# Recognition of a fungal glyoxalase-family protein by a nanobody

A surface that mixes nonpolar side chains with polar groups poses a double problem: a binder must cover the former while compensating the latter for the water they lose. The site considered here, on a glyoxalase/fosfomycin resistance/dioxygenase domain-containing protein from leotiomyceta, sets aromatic rings, prolines and methionines among histidines, amides and charged groups.

Target sequence: MPLDHFSVIVPAAKLDGMVEFLISSLGHLGFKEHMRPIPTVIGMGDAMPFLWLYGAEAAEGDVATTQEKLIKMQHIAFTAENAEQVRAYHAAALKAGGTCNGAPGPRPQYHPGYYGAFVLDPVCGINVEVVCHSCVGEA

Starting nanobody: EVQLVESGGGLVQTGGSLRLSCTASGSILDFLVMGWYRQVPGTQYELVAGILNDGKIHYEDSVKGRFTISRDNAKNTLYLQMNSLKPEDTGMYYCAGLHLFSFRMSWGQGTQVTVSS

Folding the sequences together gives this model.
């Protein structure tokens, strides 16, 4: 069950410094910046972008609201071998008290074989995904 | 599958205005980032204007004050109001979005904007 992709939240003012550090320290492993859809969201990785930096701006409002917003931007995805494993994750996560954030199903808008499920954990509200990339035509 | 379809491009004289529209086949709230990107032939794509799902907006410096990005969530449509157009604004304009959790990009087919002197 390998790690598939994840996000890392950093202060927006420190984003460029973080990018420079990661390229300098990991560049010999093929690690590079792939894209910046907007200046505060950066996709990085080797062959594919698997690490997504999100630059969080200074909080407006109370500390609790800011913490909840940042936690909801956190995302961790794991690879499954088949759709049954994705469905089993979702069922087990709901039984464990998680909140459904995307039922098991195809996501052809991502790519033809993308089959994923998303659950917010009951402790922190982090969005945890399990994805199968080879599930073409699966229901 | 979310499809993005741009419209509103065309030929306009310097100083003129155009309004680009981008209609999604599904909810635009499923994107972390939506934006307008342009390519001048022989160059790389550049972000013209982008909007995050929380409403924060970014403009490229050369269009700031002249262009306005907005969205209508009920109509699943992203807009770009382009005022005081210059020949340098000529290019193919693409609507695109980064999906919130998969981090996959969806791109429209583009709409041509040509600004004559």
């Amino acid at each position: 069950m390998p790690l598939d992709h994840f996000s890392v939240i950093v202060p927006a003012a420190k984003l460029d410094g973080m990018v420079e550090f990661l390229i300098s320290s990991l560049g010999h492993l093929g690690f590079k910046e792939h894209m910046r859809p907007i200046p505060t969201v950066i996709g990085m990785g080797d062959a594919m972008p698997f690490l997504w930096l999100y630059g969080a701006e200074a909080a407006e409002g109370d500390v609790a609201t800011t913490q909840e917003k940042l936690i909801k931007m956190q995302h961790i995805a794991f690879t499954a071998e088949n759709a049954e494993q994705v469905r089993a994750y979702h069922a087990a996560a709901l039984k464990a008290g998680g909140t459904c954030n995307g039922a098991p199903g195809p996501r052809p808008q991502y790519h033809p074989g993308y089959y994923g499920a998303f659950v917010l954990d009951p402790v922190c509200g982090i969005n945890v995904e399990v994805v199968c990339h080879s599930c073409v035509g699966e229901a | 599958e979310v499809q993005l379809v741009e419209s509103g491009g065309g030929l306009v004289q310097t100083g003129g205005s155009l309004r680009l529209s981008c209609t999604a086949s599904g909810s635009i709230l499923d994107f972390l980032v939506m934006g307008w990107y342009r390519q001048v032939p022989g160059t790389q794509y550049e972000l013209v204007a982008g909007i995050l799902n929380d409403g924060k907006i970014h403009y490229e410096d050369s269009v700031k004050g002249r262009f306005t990005i907005s969205r209508d969530n009920a109509k699943n449509t992203l807009y770009l109001q382009m005022n005081s157009l210059k020949p340098e604004d000529t290019g193919m304009y693409y609507c695109a979005g980064l999906h919130l959790f998969s981090f996959r990009m969806s791109w429209g087919q583009g709409t041509q904007v040509t600004v004559s002197s």

Numbering is sequential along each chain and follows no antibody scheme. At the start, the binder's CDR1, CDR2 and framework gather around the target's Pro37, Ile38 and Val41, while CDR3 reaches strands bearing His5, Trp52 and His75 and a loop bearing Gln109 and Tyr110. All structures and outcomes are computed predictions, untested by experiment. Each variant is made from, and compared with, the current lead, meaning the best design so far.

## 1. Positions 98, 99 and 103

Valine in place of Leu98, tyrosine in place of His99 and glycine in place of Phe103, all in CDR3, are predicted to destabilize the complex severely. The original side chains cover the target's Pro37, Trp52, His5, Gln109 and Tyr110, whereas the variant cannot be placed reliably. Removing the phenyl ring may leave a cavity, but the three effects cannot be separated.

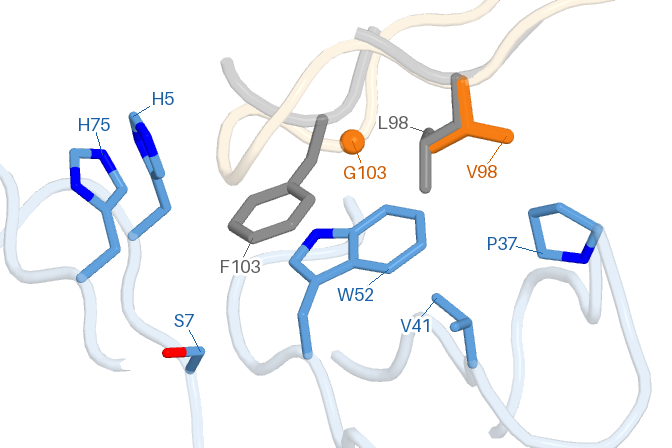
Glycine in place of Phe103 and valine in place of Leu98, overlaid on the earlier pose, with old side chains gray, new ones orange and target residues, including His5, Pro37 and Trp52, blue. Only one of the repeated predictions is pictured each time, with dashes for its possible hydrogen bonds; the discussion ignores those that don't recur across predictions.

## 2. Position 106

Alanine in place of Ser106 is predicted to be neutral. This CDR3 serine only grazes the target's Gln109, so little seems lost when alanine makes no lasting contact. The binder's Glu1 gains a backbone hydrogen bond to target Pro108, but the starting design remains the current lead.

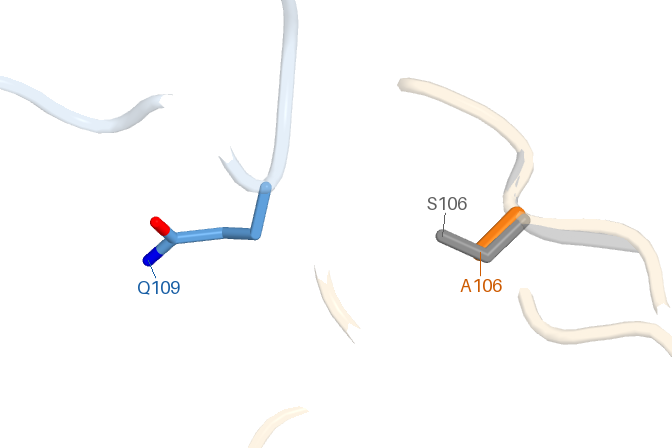
Alanine in place of Ser106, beside target Gln109.

## 3. Position 103

With arginine in place of Phe103, the modelled interaction gets weaker. The phenyl ring rests against the target's His5 and Trp52, while the arginine variant has no dependable binding geometry. This aromatic patch probably offers a charged group too little in return for shedding water.

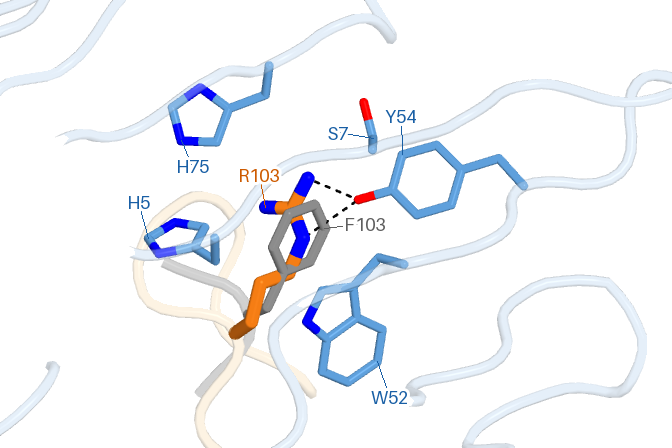
Arginine in place of Phe103, near target His5, Trp52 and His75.

## 4. Positions 33, 102 and 103

Given serine in place of Val33, asparagine in place of Ser102 and leucine in place of Phe103, the modelled interface deteriorates sharply. In the current lead, Val33 of CDR1 meets the target's Pro37, Ile38 and Val41, and Ser102 lies against its Tyr110 and Tyr114. The variant's placement is uncertain. Lost nonpolar contact at positions 33 and 103 is a plausible cause, though no swap is isolated.

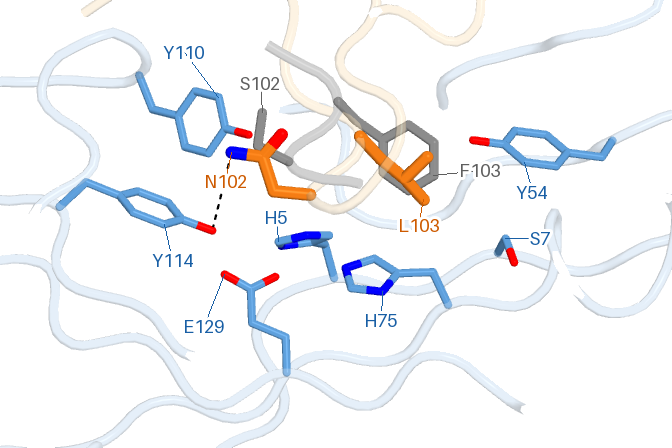
Leucine in place of Phe103 and asparagine in place of Ser102, with target His5, His75, Tyr110 and Tyr114.

## 5. Positions 58, 103 and 104

Asparagine in place of His58, glutamate in place of Phe103 and glycine in place of Arg104 are together predicted to be strongly deleterious. His58 of CDR2 ordinarily touches the target's Ile38 and Pro39, and Arg104 of CDR3 its Tyr110. No trustworthy arrangement emerges for the variant. A carboxylate facing target Trp52 could be costly, as could either other swap.

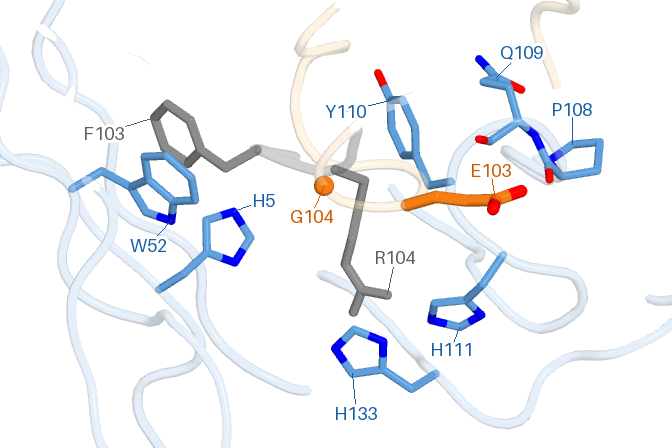
Glutamate in place of Phe103 and glycine in place of Arg104, overlaid on the earlier pose near target His5, Trp52 and Tyr110.

## 6. Position 104

On its own, glycine in place of Arg104 is predicted to destabilize the complex. Arginine lies against the target's Tyr110, and glycine keeps no persistent contact. New framework contacts with target Gln109 and Pro39 apparently fail to offset the missing side chain and a possibly looser CDR3.

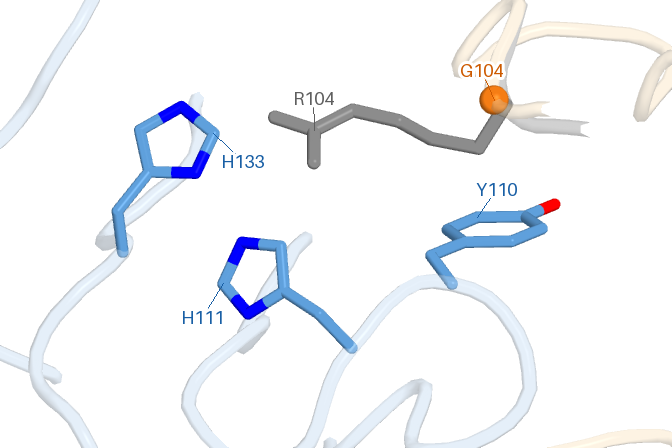
Glycine in place of Arg104, with target Tyr110, His111 and His133.

## 7. Position 99

Asparagine in place of His99 makes the modelled interaction weaker. Histidine spans the target's Gln109 and Tyr110, whereas the smaller amide reaches only Tyr110. Despite gains elsewhere, the binder's Phe101 also loses its packing against target His75 and Asn127, suggesting that position 99 helps seat its neighbours.

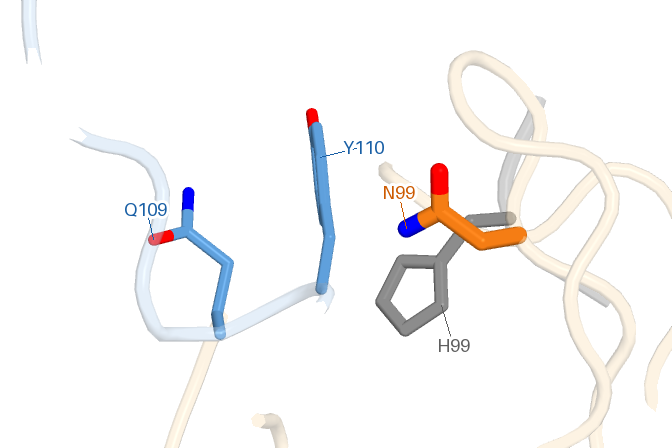
Asparagine in place of His99, beside target Gln109 and Tyr110.

## 8. Position 101

With arginine in place of Phe101 in CDR3, the modelled interface improves. Phenylalanine leans on the target's His75 and Asn127, with backbone hydrogen bonds to His5 and His75. Arginine bonds through its backbone to target His75 and Asn127, lies against Phe118 and hydrogen bonds to the backbone of target Asn101. The binder's Ser102 takes over the bond to His5. Length and a polar tip appear to outweigh the like charge of target Arg107 nearby. This variant becomes the current lead.

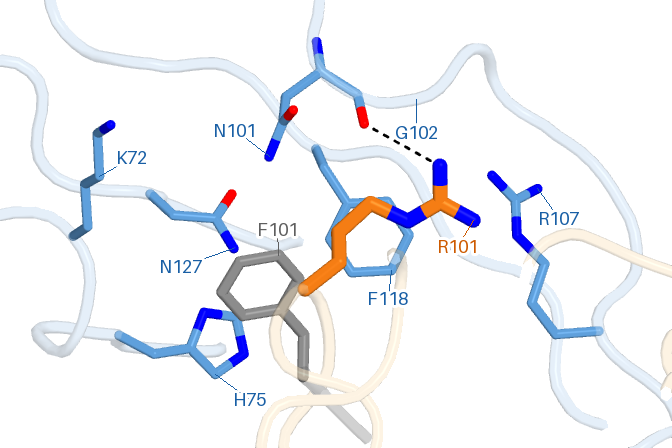
Arginine in place of Phe101, among target His75, Asn101, Arg107, Phe118 and Asn127.

## 9. Position 101

Asparagine in place of Arg101 is predicted to be deleterious. It still touches the target's Phe118 and hydrogen bonds to Asn127, but the link to the backbone of target Asn101 is gone. The binder's Ser102 also loses its bonds to target His5 and Tyr110. Polarity without reach seems insufficient.

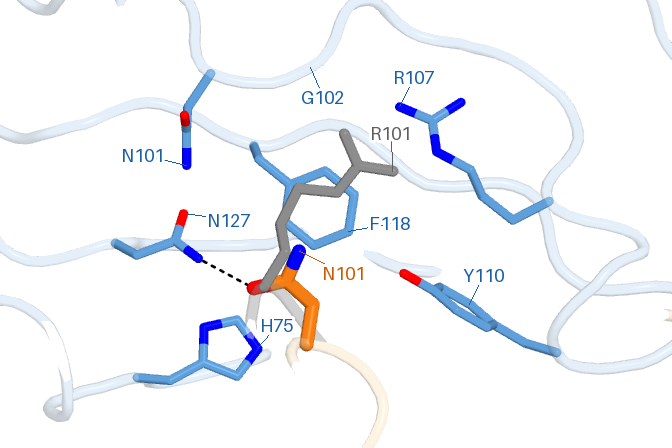
Asparagine in place of Arg101, with target Asn101, Phe118 and Asn127.

## 10. Position 32

Tyrosine in place of Leu32 in CDR1 is predicted to destabilize the complex greatly. Both residues meet the target's Val41, Tyr54 and Met73, so the local contacts do not explain the result. The larger ring may shift the binder, since its Val33 loses target Pro37 and its Arg104 loses target His5 and Pro49.

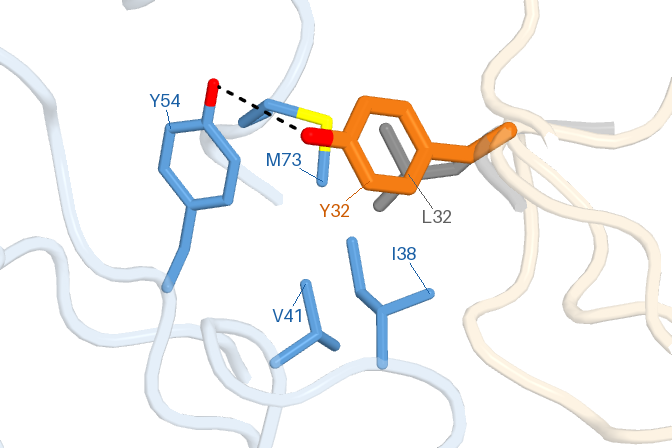
Tyrosine in place of Leu32, near target Val41, Tyr54 and Met73.

## 11. Positions 51, 56 and 99

Valine in place of Ile51, arginine in place of Lys56 and phenylalanine in place of His99 are jointly predicted to be beneficial. In CDR2, position 51 only brushes the target's Ile38 either way. Where lysine makes glancing contact, Arg56 forms a salt bridge with target Glu57 and a hydrogen bond to Tyr54. Phe99 covers target Gln109 and Tyr110, where histidine in the current lead meets only Tyr110. The credit cannot be divided, and all three swaps are carried forward.

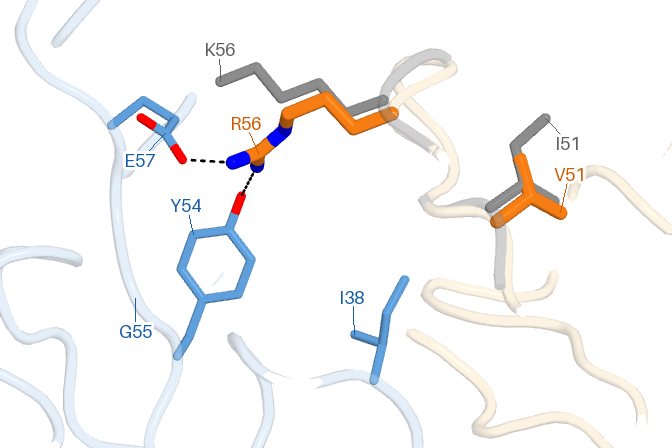
Arginine in place of Lys56 and valine in place of Ile51, with target Ile38, Tyr54 and Glu57.

## 12. Position 98

With arginine in place of Leu98, the modelled interaction gets much weaker. Leucine sits against the target's Trp52, and the variant finds no well-defined position on the target. The likely difficulty is burying a long, charged side chain against a nonpolar surface.

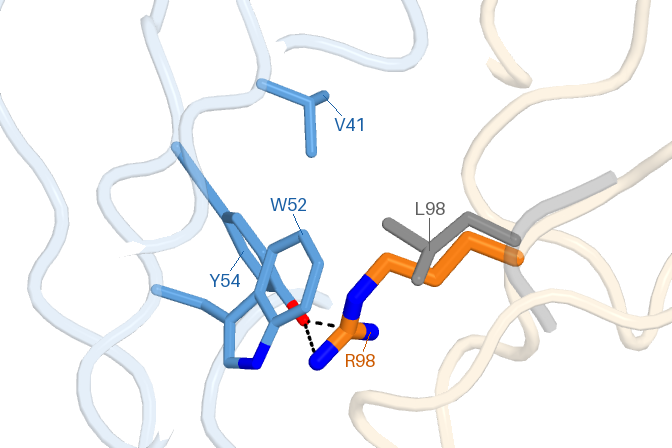
Arginine in place of Leu98, near target Val41, Trp52 and Tyr54.

## 13. Positions 56, 99 and 101

This variant has lysine in place of Arg56, aspartate in place of Phe99 and isoleucine in place of Arg101, and its modelled interface deteriorates markedly. Lysine gives up the bonds to target Glu57 and Tyr54. Aspartate hydrogen bonds to target Tyr110 but leaves Gln109, and isoleucine keeps target Phe118 but loses Asn101. Any of these losses may contribute.

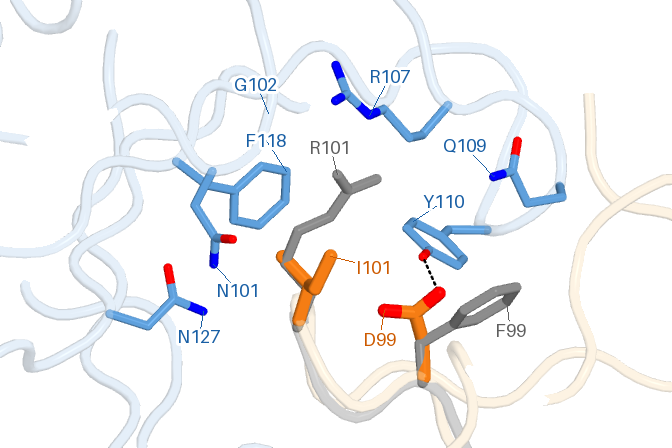
Isoleucine in place of Arg101 and aspartate in place of Phe99, with target Asn101, Gln109, Tyr110 and Phe118.

## 14. Position 98

Methionine in place of Leu98 is predicted to stabilize the complex. It retains the contact with target Trp52 and adds Val41, probably because a flexible, unbranched chain fits this nonpolar space better. The binder's Arg56 gains a hydrogen bond to the backbone of target Gly55, although CDR3 loses hydrogen bonds to target Trp52 and Pro49. The swap joins the current lead.

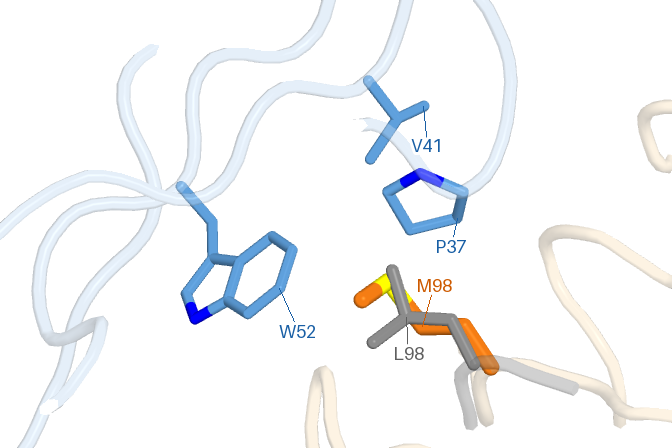
Methionine in place of Leu98, beside target Pro37, Val41 and Trp52.

## 15. Position 32

Glycine in place of Leu32 is predicted to be highly deleterious. Leucine's contacts with target Tyr54 and Met73 vanish, and the binder's Arg56 and Leu100 lose their respective links to those same residues. Leucine thus appears to support its neighbours as well as covering the target itself.

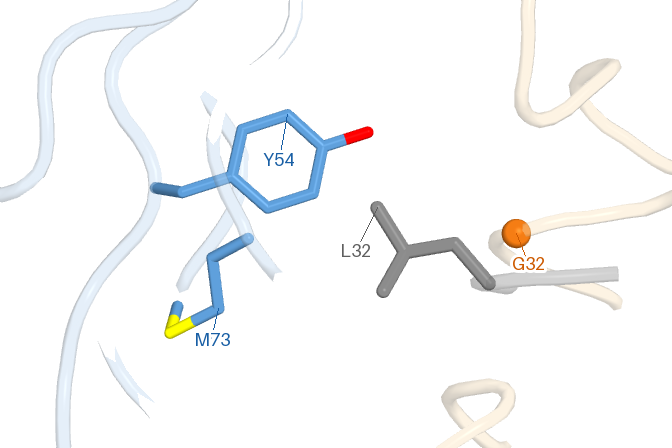
Glycine in place of Leu32, with target Tyr54 and Met73.

## 16. Position 58

Aspartate in place of His58 leaves the modelled interaction essentially unchanged. Either side chain rests on the target's Ile38 and Pro39, suggesting a tolerant position where a charge can stay hydrated. The current lead keeps histidine.

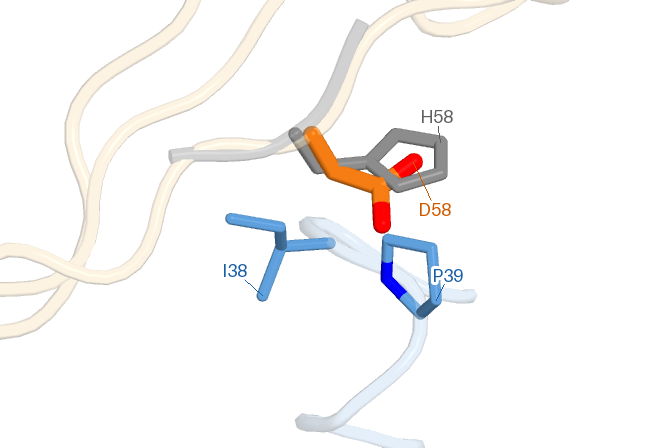
Aspartate in place of His58, beside target Ile38 and Pro39.

## 17. Positions 52, 101 and 106

Histidine in place of Leu52, threonine in place of Arg101 and leucine in place of Ser106 make the modelled interaction far weaker. His52 in CDR2 stays on the target's Ile38 and adds hydrogen bonds to Thr40 and Tyr54. Threonine, however, loses target Asn101 and Phe118, and Leu106 trades a hydrogen bond to the backbone of target Gln109 for simple packing. Shortening residue 101 probably contributes, though it is not isolated here.

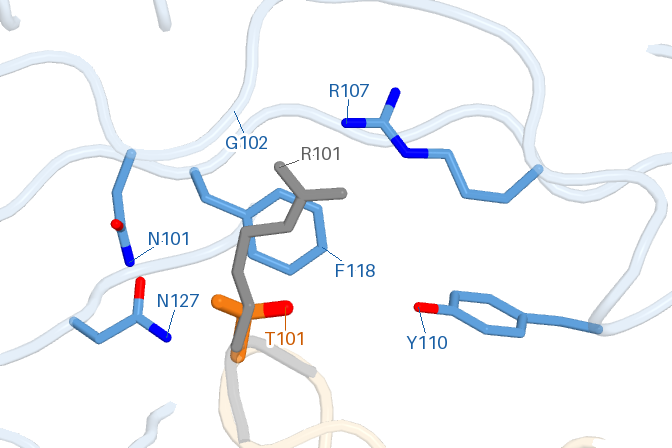
Threonine in place of Arg101, with target Asn101, Phe118 and Asn127.

## 18. Position 99

With leucine in place of Phe99, the modelled interface deteriorates. Leucine holds the target's Tyr110 but loses Gln109, as asparagine does in variant 7. Since polar and nonpolar replacements share this defect, the breadth of a flat ring seems to matter more than hydrophobicity alone.

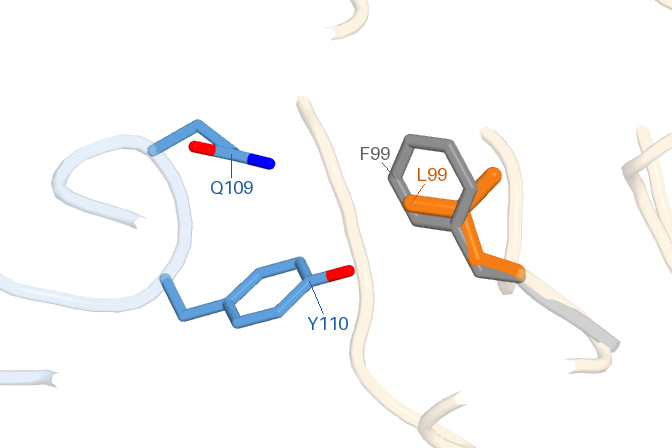
Leucine in place of Phe99, beside target Gln109 and Tyr110.

## The resulting complex

The best design is variant 14, whose modelled interface is far better than that of the starting nanobody. It carries valine in place of Ile51, arginine in place of Lys56, methionine in place of Leu98, phenylalanine in place of His99 and arginine in place of Phe101.

Final nanobody: EVQLVESGGGLVQTGGSLRLSCTASGSILDFLVMGWYRQVPGTQYELVAGVLNDGRIHYEDSVKGRFTISRDNAKNTLYLQMNSLKPEDTGMYYCAGMFLRSFRMSWGQGTQVTVSS

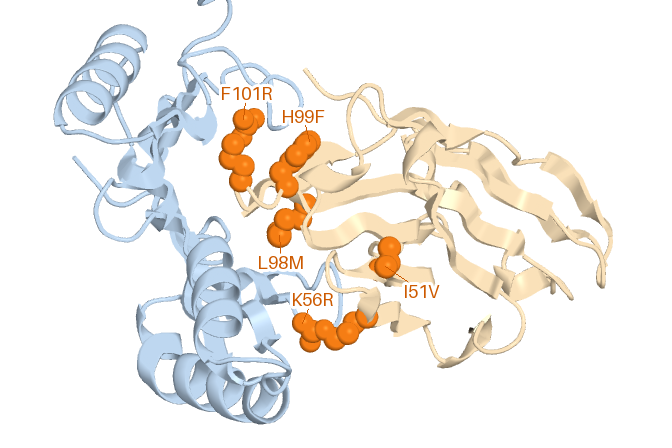
The whole final complex, with the target pale blue, the binder pale orange and side chains that differ from the start as orange spheres.

## What this target asks of a binder

The predictions favor an interface carried largely by CDR3. They prefer a flexible nonpolar chain at binder position 98 against target Val41 and Trp52, and a flat ring at 99 across Gln109 and Tyr110. Position 101 does best with arginine, a hydrogen-bond donor long enough to reach the backbone of target Asn101. The binder's Phe103 and Arg104 are worth retaining against target Trp52 and Tyr110, respectively.

Outside CDR3, the predictions favor a medium-sized aliphatic residue, leucine, at binder position 32 against target Tyr54 and Met73. Arginine at 56 complements target Glu57, though its predicted benefit is seen only alongside other swaps. Aspartate at 58 and alanine at 106 appear tolerated.

The models argue against charge at binder positions 98 and 103, smaller side chains at 99, 101 and 104, and either a bulky ring or glycine at 32. Added hydrogen bonds do not by themselves ensure a stronger predicted interaction when packing is lost elsewhere.